# Designing a minibinder for a bacterial heme transporter protein

The target is the ATP-binding protein of a bacterial heme ABC transporter.

Target sequence: MMIRARGVSFRYGERTILDGVDLDVRAGEFVGLLGPNGAGKTTLLSVLCGDLDGWQGTVELDRVPLQEIARPDLALRRSVMPQFSEFPFSYLVHDIVMMGRSPHPRGPEDAILVEAAMERTEVTGLADREVTALSGGERSRVTLARVLAQDTPYVFLDEPTAALDICHQERTMEICQELAAAGCAVVAVMHDVGLAAACCDRIALLSEGKLVAAGDPEEVITEGNLTSVYGWPIDVITLSTGDLVVLPRRPWNPTRDERRTPCPEMQHR

Its site consists largely of loops, with aromatic patches around Y12 and F84 to Y91, and charged residues including D51, R78 and R146.

The starting binder has 83 residues: MDEFEKAMLEEIEEAEKLLKEADYDPFMKALLKSMAELFVAYQKSKDEEEKISIYAEFRNVKELFENAYRRYMREKAKKKKKR

This is the structural model for those sequences.
């Protein structure tokens, strides 16, 4: 079970947004899609999930060309959390989460899956609130609940942690890891390089519409790659546990030791 | 009008027809309003990545609308059959 993208290119007007992207996404993998703003992350996600037309190259979902899959059948295979969480006005959170079940025939499992999704995203207490009364972070968690309730083998998330505090960011990463462990293929556009390095099974690093590197976090999240892609000197430190720490250099900013004792220090932490 | 803008307008027109067939279901009406708001936001945006993201979200809301329509028509047919 996999998505296979080859030579994926996309132009918006005269500007090339994606330029020959090759990417595989397999069942059981949580893939983080990283890169600076304007690199094409949201565009690539939208191509892979079937929400964007007019691209060149090939995208296959389980060996079937994406364009040959009818929309109702696609909705049974993948779910999408978009970057902007827009909701119908005047509806309750519970009703929005229940909409995740709409691709499926009505059945007794709908209530069970909706309840579970709301508990996993910590929105059960919001069930009777109108969506217009929610904060941005609450809207994001409700949207994630709707996505989980759809119950599909492919899950696409566009910046799912952007509006969340640290607790809910960690919850969201745990959810993605659990989905992958259960056999789902998960793709998330992320901005937090450190969080992606810690939580994703694989990283895909985009710059200027091209895939610079893809693979295990330790192979992709390197000082060379990050400095080149983000245009800023970035240190990457491997801890004895194998965990990566990503540190943008701040040569103007004294270290804590330098603030207490005047000592020149190479700005490594 | 670019290709995405043209496509969104055509989809809104089709959704209006489906809404009438669904007896102006209030939930579907709200989804159609969201589609129209995304279309306007698309027209106003000057950032290419934002425009693509708005289009993708429009497609997502359209899918919700169409799934709601299918469920509505399925339930309507069940009520007619039971009479």
């Amino acid at each position: 079970m996999m998505i296979r993208a080859r030579g994926v290119s996309f132009r918006y007007g005269e500007r090339t947004i994606l330029d020959g992207v090759d990417l595989d996404v397999r069942a059981g993998e949580f893939v983080g899609l990283l890169g600076p703003n304007g690199a094409g992350k949201t565009t690539l996600l939208s191509v892979l999930c079937g929400d964007l037309d007019g691209w060149q190259g090939t995208v296959e979902l389980d060996r079937v060309p994406l364009q040959e899959i009818a929309r109702p059948d696609l909705a049974l295979r993948r779910s999408v959390m978009p970057q902007f969480s827009e909701f119908p006005f005047s509806y309750l959170v519970h009703d929005i989460v229940m909409m995740g079940r709409s691709p499926h025939p009505r059945g007794p499992e709908d209530a069970i899956l909706v309840e579970a999704a709301m508990e996993r995203t910590e929105v059960t207490g919001l069930a009777d609130r109108e969506v217009t009364a929610l904060s941005g972070g609450e809207r994001s968690r409700v949207t994630l609940a709707r996505v989980l309730a759809q119950d599909t083998p492919y899950v696409f998330l566009d910046e799912p942690t952007a509006a969340l505090d640290i607790c809910h960011q960690e919850r969201t990463m745990e959810i993605c890891q659990e989905l992958a462990a259960a056999g789902c293929a998960v793709v998330a556009v992320m901005h937090d390089v450190g969080l992606a390095a810690a939580c994703c099974d694989r990283i895909a690093l985009l710059s200027e519409g091209k895939l610079v590197a893809a693979g295990d976090p330790e192979e992709v999240i390197t000082e060379g790659n990050l400095t080149s892609v983000y245009g800023w000197p970035i240190d990457v430190i491997t801890l004895s546990t194998g965990d990566l720490v990503v540190l943008p250099r701040r040569p103007w900013n004294p270290t804590r030791d330098e603030r207490r004792t005047p000592c020149p220090e190479m700005q490594h932490r | 009008m670019d290709e995405f803008e043209k496509a969104m307008l055509e989809e809104i027109e089709e959704a209006e027809k489906l809404l009438k067939e669904a007896d102006y279901d209030p939930f579907m009406k709200a989804l159609l309003k969201s589609m129209a708001e995304l279309f306007v936001a698309y027209q106003k945006s000057k950032d290419e990545e934002e425009k693509i993201s708005i289009y993708a979200e429009f497609r997502n809301v359209k899918e919700l609308f169409e799934n709601a329509y299918r469920r509505y028509m399925r339930e309507k047919a069940k009520k007619k059959k039971k009479r």

All structures and binding outcomes here are computed, and none is measured in an assay. Each variant is compared with its parent, the best design so far.

## 1. E49D/I52E/A56Y/E63P

Binder E49 hydrogen-bonds to target G38, and I52 nestles among target F10, Y12, I17 and L52. A56 grazes target S46 and D51, while E63 salt-bridges target R71 and R78. In what direction, if any, would these mutations move binding?

Result: Sharply downward, by prediction. No reliable binding mode emerges. Burying a charge, crowding the interface and putting proline in a helix are all plausible causes.

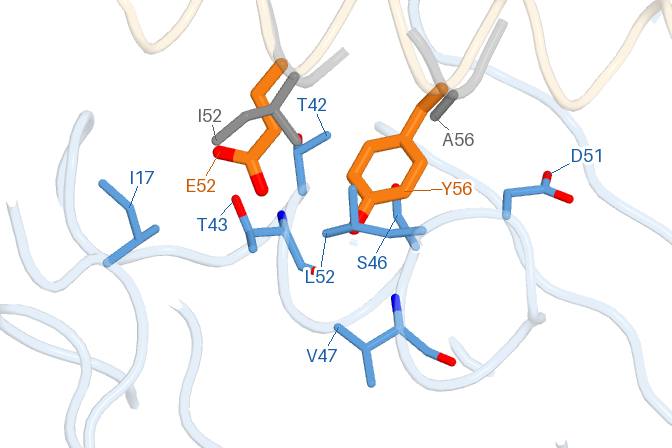
A56Y and I52E are overlaid on the parent's pose near target I17, S46 and L52, with old side chains gray, new ones orange and target residues blue. These views use one predicted model apiece and draw its polar contacts as dashes; the text goes by what most predictions agree on, which may be fewer bonds.

## 2. L64Q/R74V

Binder L64 rests against target M99 and R146, while R74 has no lasting partner. How does this variant compare with the parent?

Result: It is predicted to bind better and becomes the parent. Q64 only brushes the target, V74 stays clear, and binder Y55 gains a hydrogen bond to target D53. Glutamine may suit the charged neighbourhood better than leucine, though either mutation could be responsible.

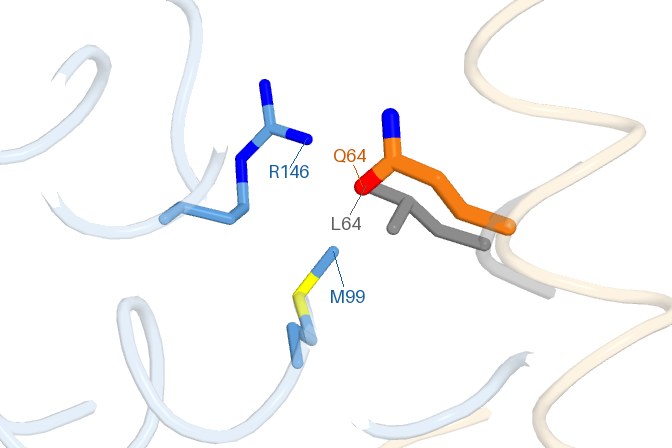
L64Q is shown beside target M99 and R146.

## 3. F4L/E75D

Binder F4 lies against target F10, Y12 and L52, and E75 against target R106. Would you call this variant a stronger or weaker binder?

Result: Weaker, as modelled. L4 reaches only target Y12, while D75 salt-bridges target R106. Lost aromatic packing probably outweighs that pairing.

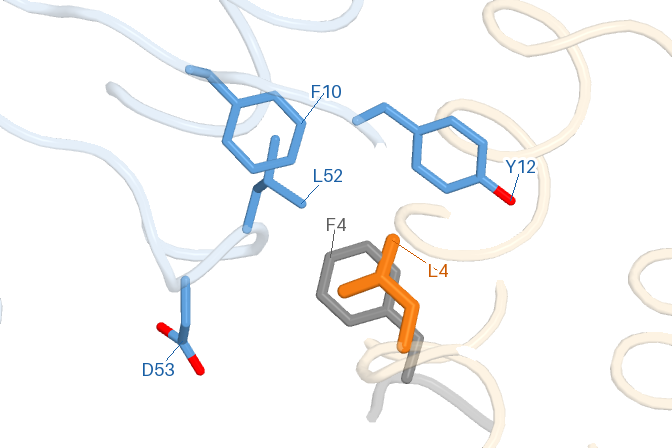
F4L is shown with target F10, Y12 and L52.

## 4. K51I/N67T

On helix 3, binder K51 touches target Y12, and N67 meets target S102 and P103. Do these mutations hurt binding?

Result: Yes, predicted binding suffers greatly. I51 keeps its partner, while T67 loses target P103. The modest contact changes do not explain so large a drop, though two beta-branched side chains might strain the helix.

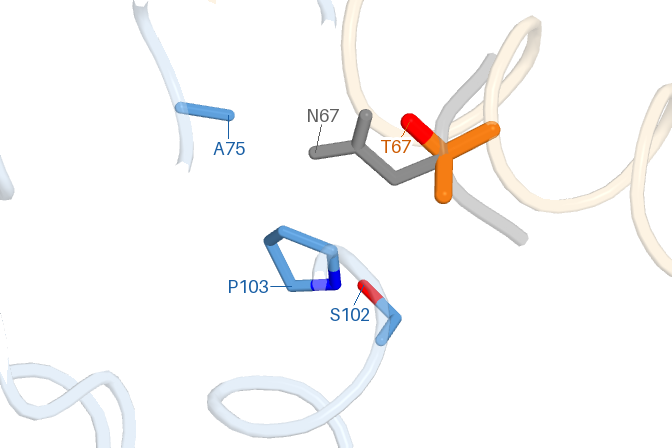
N67T is shown near target S102 and P103.

## 5. K29L/A30Y/E57S/N67D

Binder K29 has no regular partner, A30 touches target Y91, E57 skims target F84, and N67 meets target S102 and P103. Can these mutations be regarded as beneficial?

Result: Yes, the prediction improves, and this becomes the parent. Y30 spreads across target F87, P88, F89, Y91, I96 and M99, and S57 hydrogen-bonds to the backbone of target F84. L29 grazes target F89, and D67 keeps the old contacts. Filling the hydrophobic patch likely helps, but no mutation is tested alone.

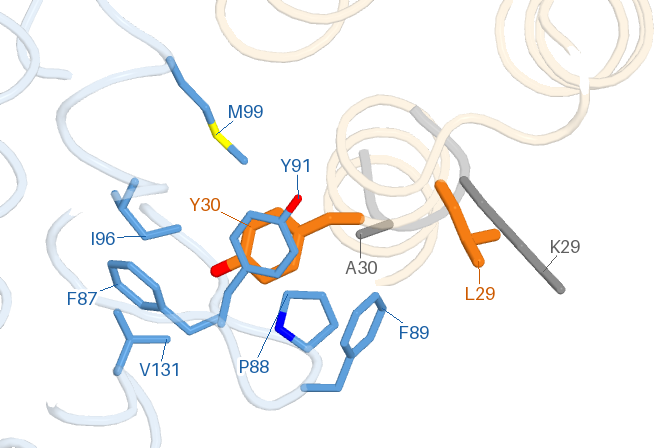
A30Y and K29L are shown with target P88, F89, Y91 and M99.

## 6. F4W/D67E

Binder F4 still contacts target F10, Y12 and L52, and D67 sits against target S102 and P103. Is binding preserved, improved or reduced with these larger side chains?

Result: Reduced, in the model. Both positions keep their partners, but binder D2 and R71 lose hydrogen bonds to target Y12 and P105, respectively. The extra bulk may shift the binder's seating.

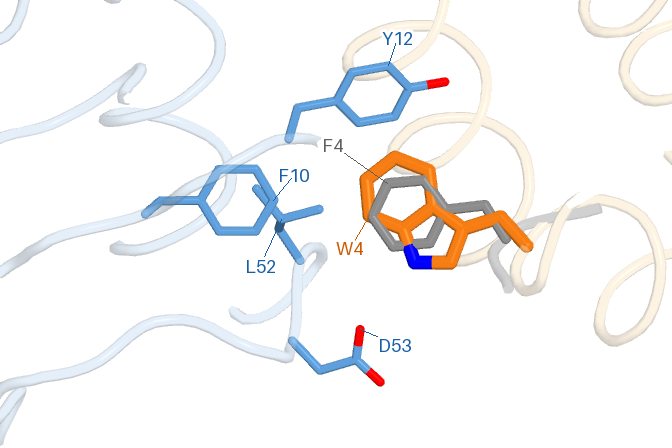
F4W is shown beside target F10, Y12 and L52.

## 7. E37K/E49H

Binder E37 touches target P88 and the like-charged E86, while E49 hydrogen-bonds to the target backbone at G38 and G40. Which way, if any, would binding move?

Result: Predicted binding stays put, and the parent is retained. K37 touches the same residues without forming a salt bridge, and H49 keeps the G38 bond while reaching target I17. Neither negative charge appears essential.

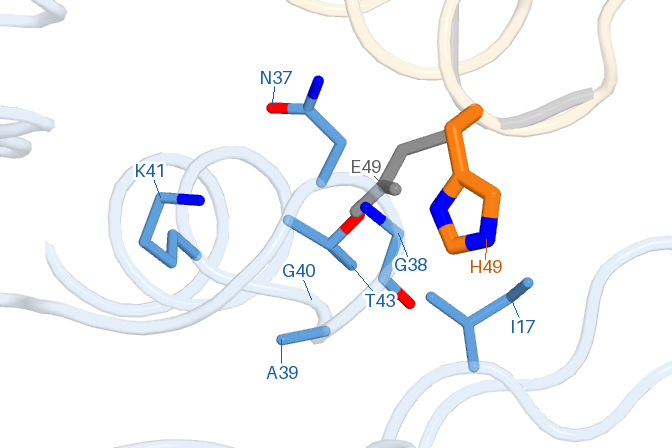
E49H is shown near target I17, G38 and G40.

## 8. L38F/Q64A

Binder L38 leans on target E86, and Q64 lightly touches target R146. How does binding compare with the parent's after these mutations?

Result: It is computed to be worse. F38 adds contact with target F84, but A64 has no stable partner, and binder S34 loses its hydrogen bond to target E86. The ring may displace helix 2, or glutamine's polar group may be missed.

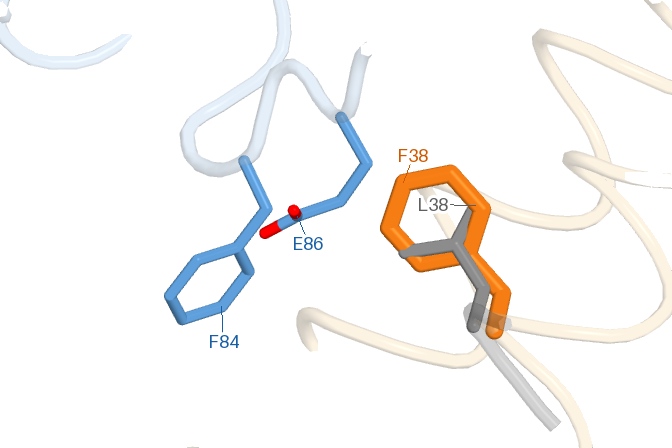
L38F is shown with target F84 and E86.

## 9. F27A/A41K

On helix 2, binder F27 covers target Y91, D95 and M99, while A41 scarcely reaches target E86. Would this variant be stronger or weaker?

Result: Stronger, by prediction, and it becomes the parent. K41 salt-bridges target E86 and lies against F84. The A27 backbone hydrogen-bonds to target Y91, and binder L31 picks up target M99. The new charge pair plausibly helps, while nearby Y30 may make the lost ring dispensable.

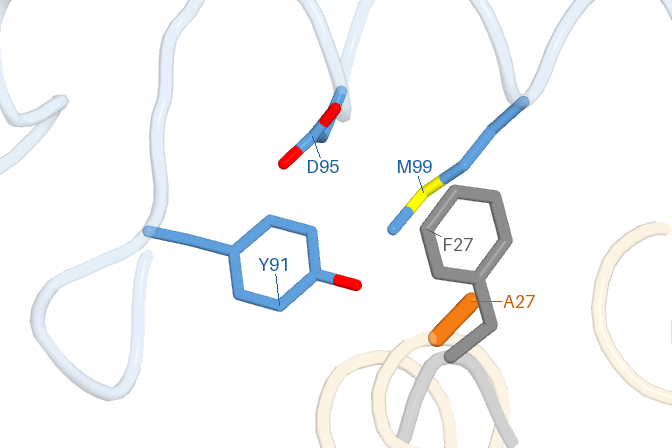
F27A is shown beside target Y91, D95 and M99.

## 10. S34A/Q64L

Binder S34 hydrogen-bonds to the backbone of target E86, and Q64 rests against target R146. Does making both nonpolar hurt binding?

Result: Yes, severely in the prediction, which finds no convincing complex. Alanine cannot replace serine's hydroxyl, and leucine offers arginine no polar partner. The starting design docks with L64, so losing the serine probably contributes.

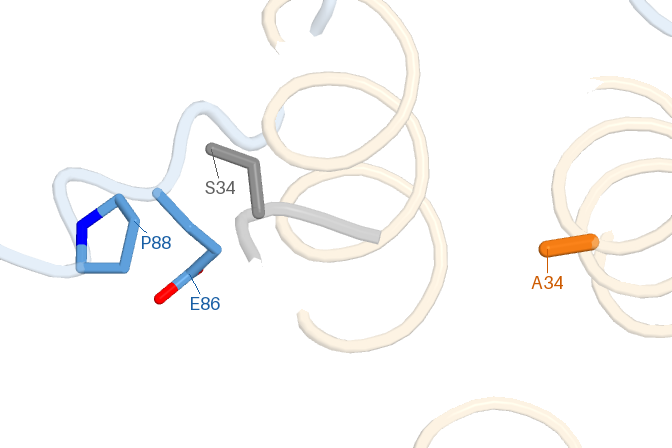
S34A is overlaid on the parent's pose near target E86 and P88.

## 11. F4A/Y30I/E37K/Y42A

Binder F4 touches target Y12, to which Y42 hydrogen-bonds. Y30 covers the patch around target Y91, and E37 adjoins target E86 and P88. Are these mutations beneficial for engaging the target?

Result: No, they are predicted to be highly detrimental, leaving no dependable pose. Removing three aromatic rings probably loosens both patches. E37K, tolerated in variant 7, is a less likely cause.

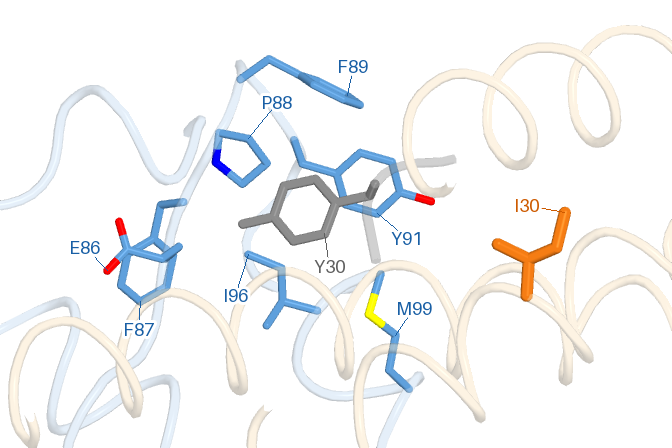
Y30I is overlaid on the parent's pose among target P88, F89, Y91 and M99.

## 12. L31Y/E37R/Y42D/E75D

Binder L31 touches target M99, E37 adjoins target E86 and P88, Y42 hydrogen-bonds to target Y12, and E75 salt-bridges target R106. Is binding preserved, improved or reduced?

Result: Greatly reduced, as computed, with the binder's placement uncertain. Y31 may crowd the interface, and D42 is probably too short to reach target Y12.

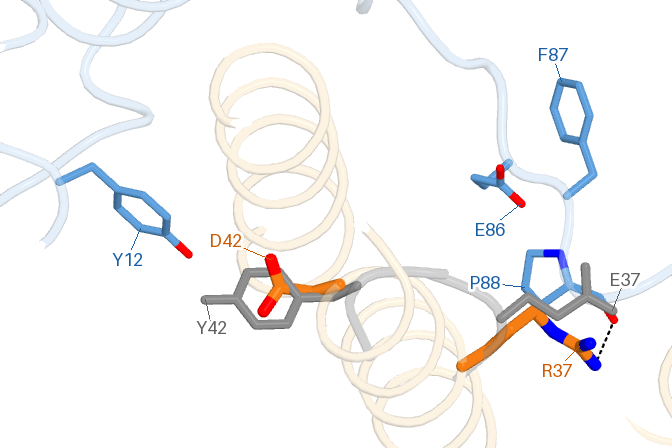
E37R and Y42D are shown with target Y12, E86 and P88.

## 13. E37T/L38Y/E63Q/Q64K

Binder E37 and L38 contact target E86, E63 pairs with target R71 and R78, and Q64 meets target R146. In what direction would binding move, if at all?

Result: Steeply downward, in the model. Q63 loses both salt bridges, and K64 brings positive charge beside target R146. T37 only skims target P88. The electrostatic costs likely outweigh a new hydrogen bond from Y38 to the backbone of target F84.

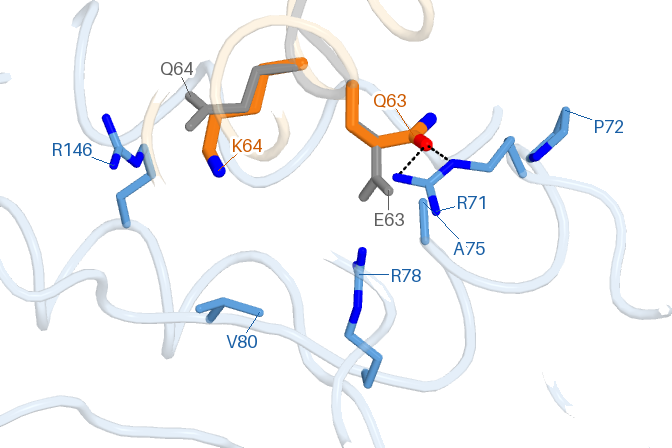
E63Q and Q64K are shown near target R71, R78 and R146.

## 14. R59Q/R70K

Binder R59 hydrogen-bonds to target D51 and salt-bridges D53, but lies near the target's R71. Binder R70 rests on target P72. How does this variant compare with the parent?

Result: It is expected to bind comparably, so the parent stays. Q59 keeps only packing against target D51, and K70 grazes target P72. Relief from repulsion may offset the lost bonds.

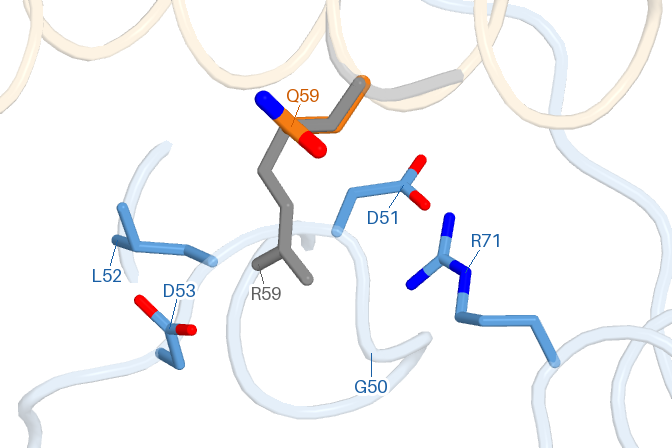
R59Q is shown with target D51, D53 and R71.

## 15. K33Q/E75D

Binder K33 lies along target P88 and F89, and E75 pairs with target R106. Would you call this variant stronger or weaker?

Result: Neither; predicted binding is comparable, and the parent stands. Q33 keeps the packing and D75 the salt bridge, which probably suffices. This also points toward F4L as the liability in variant 3.

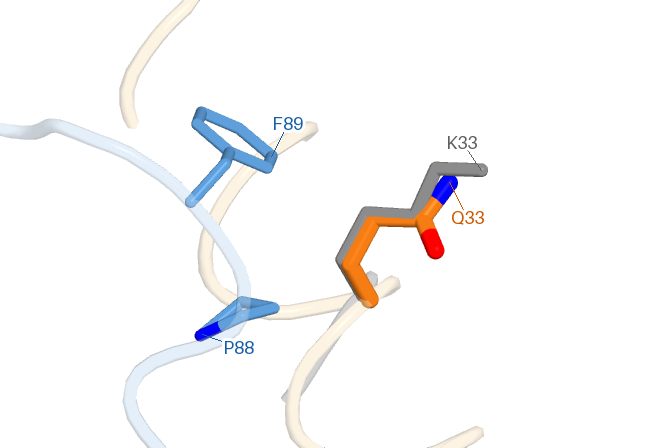
K33Q is shown beside target P88 and F89.

## What this target wants

The best design is variant 9, carrying F27A/K29L/A30Y/A41K/E57S/L64Q/N67D/R74V. It is predicted to bind far better than the start, with a confidently modelled interface.

Final sequence: MDEFEKAMLEEIEEAEKLLKEADYDPAMLYLLKSMAELFVKYQKSKDEEEKISIYASFRNVKEQFEDAYRRYMVEKAKKKKKR

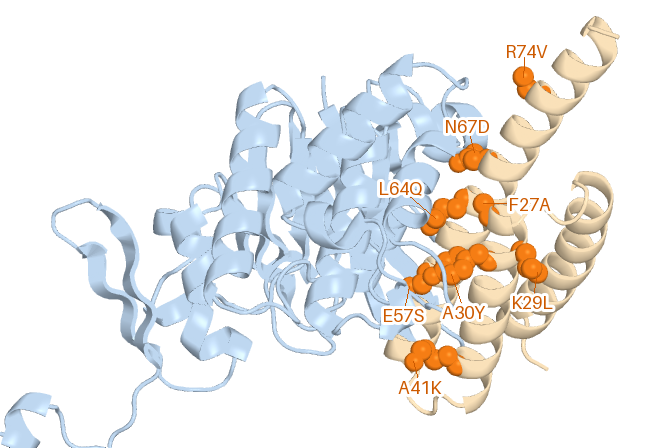
The final complex shows the target in pale blue, the binder in pale orange, and side chains that differ from the start as orange spheres.

Because the mutations come in groups, individual preferences are inferences. The predictions favor binder Y30 on the hydrophobic patch around target Y91, and binder F4, Y42 and a nonpolar I52 around target Y12. Along the target's F84 to E86 loop, they favor serines at binder positions 34 and 57 to bond with its backbone, and K41 to pair with its glutamate. Facing the target's arginines, they favor an acidic E63 and a neutral, polar Q64.

Binder positions 33, 37, 49, 59, 70 and 75 appear to tolerate some change. The predictions disfavor resizing F4, stripping the aromatic anchors or the S34 hydroxyl, and combining I51 with T67. They also argue against buried charge at 52, proline within helix 3, and positive charge beside target R146.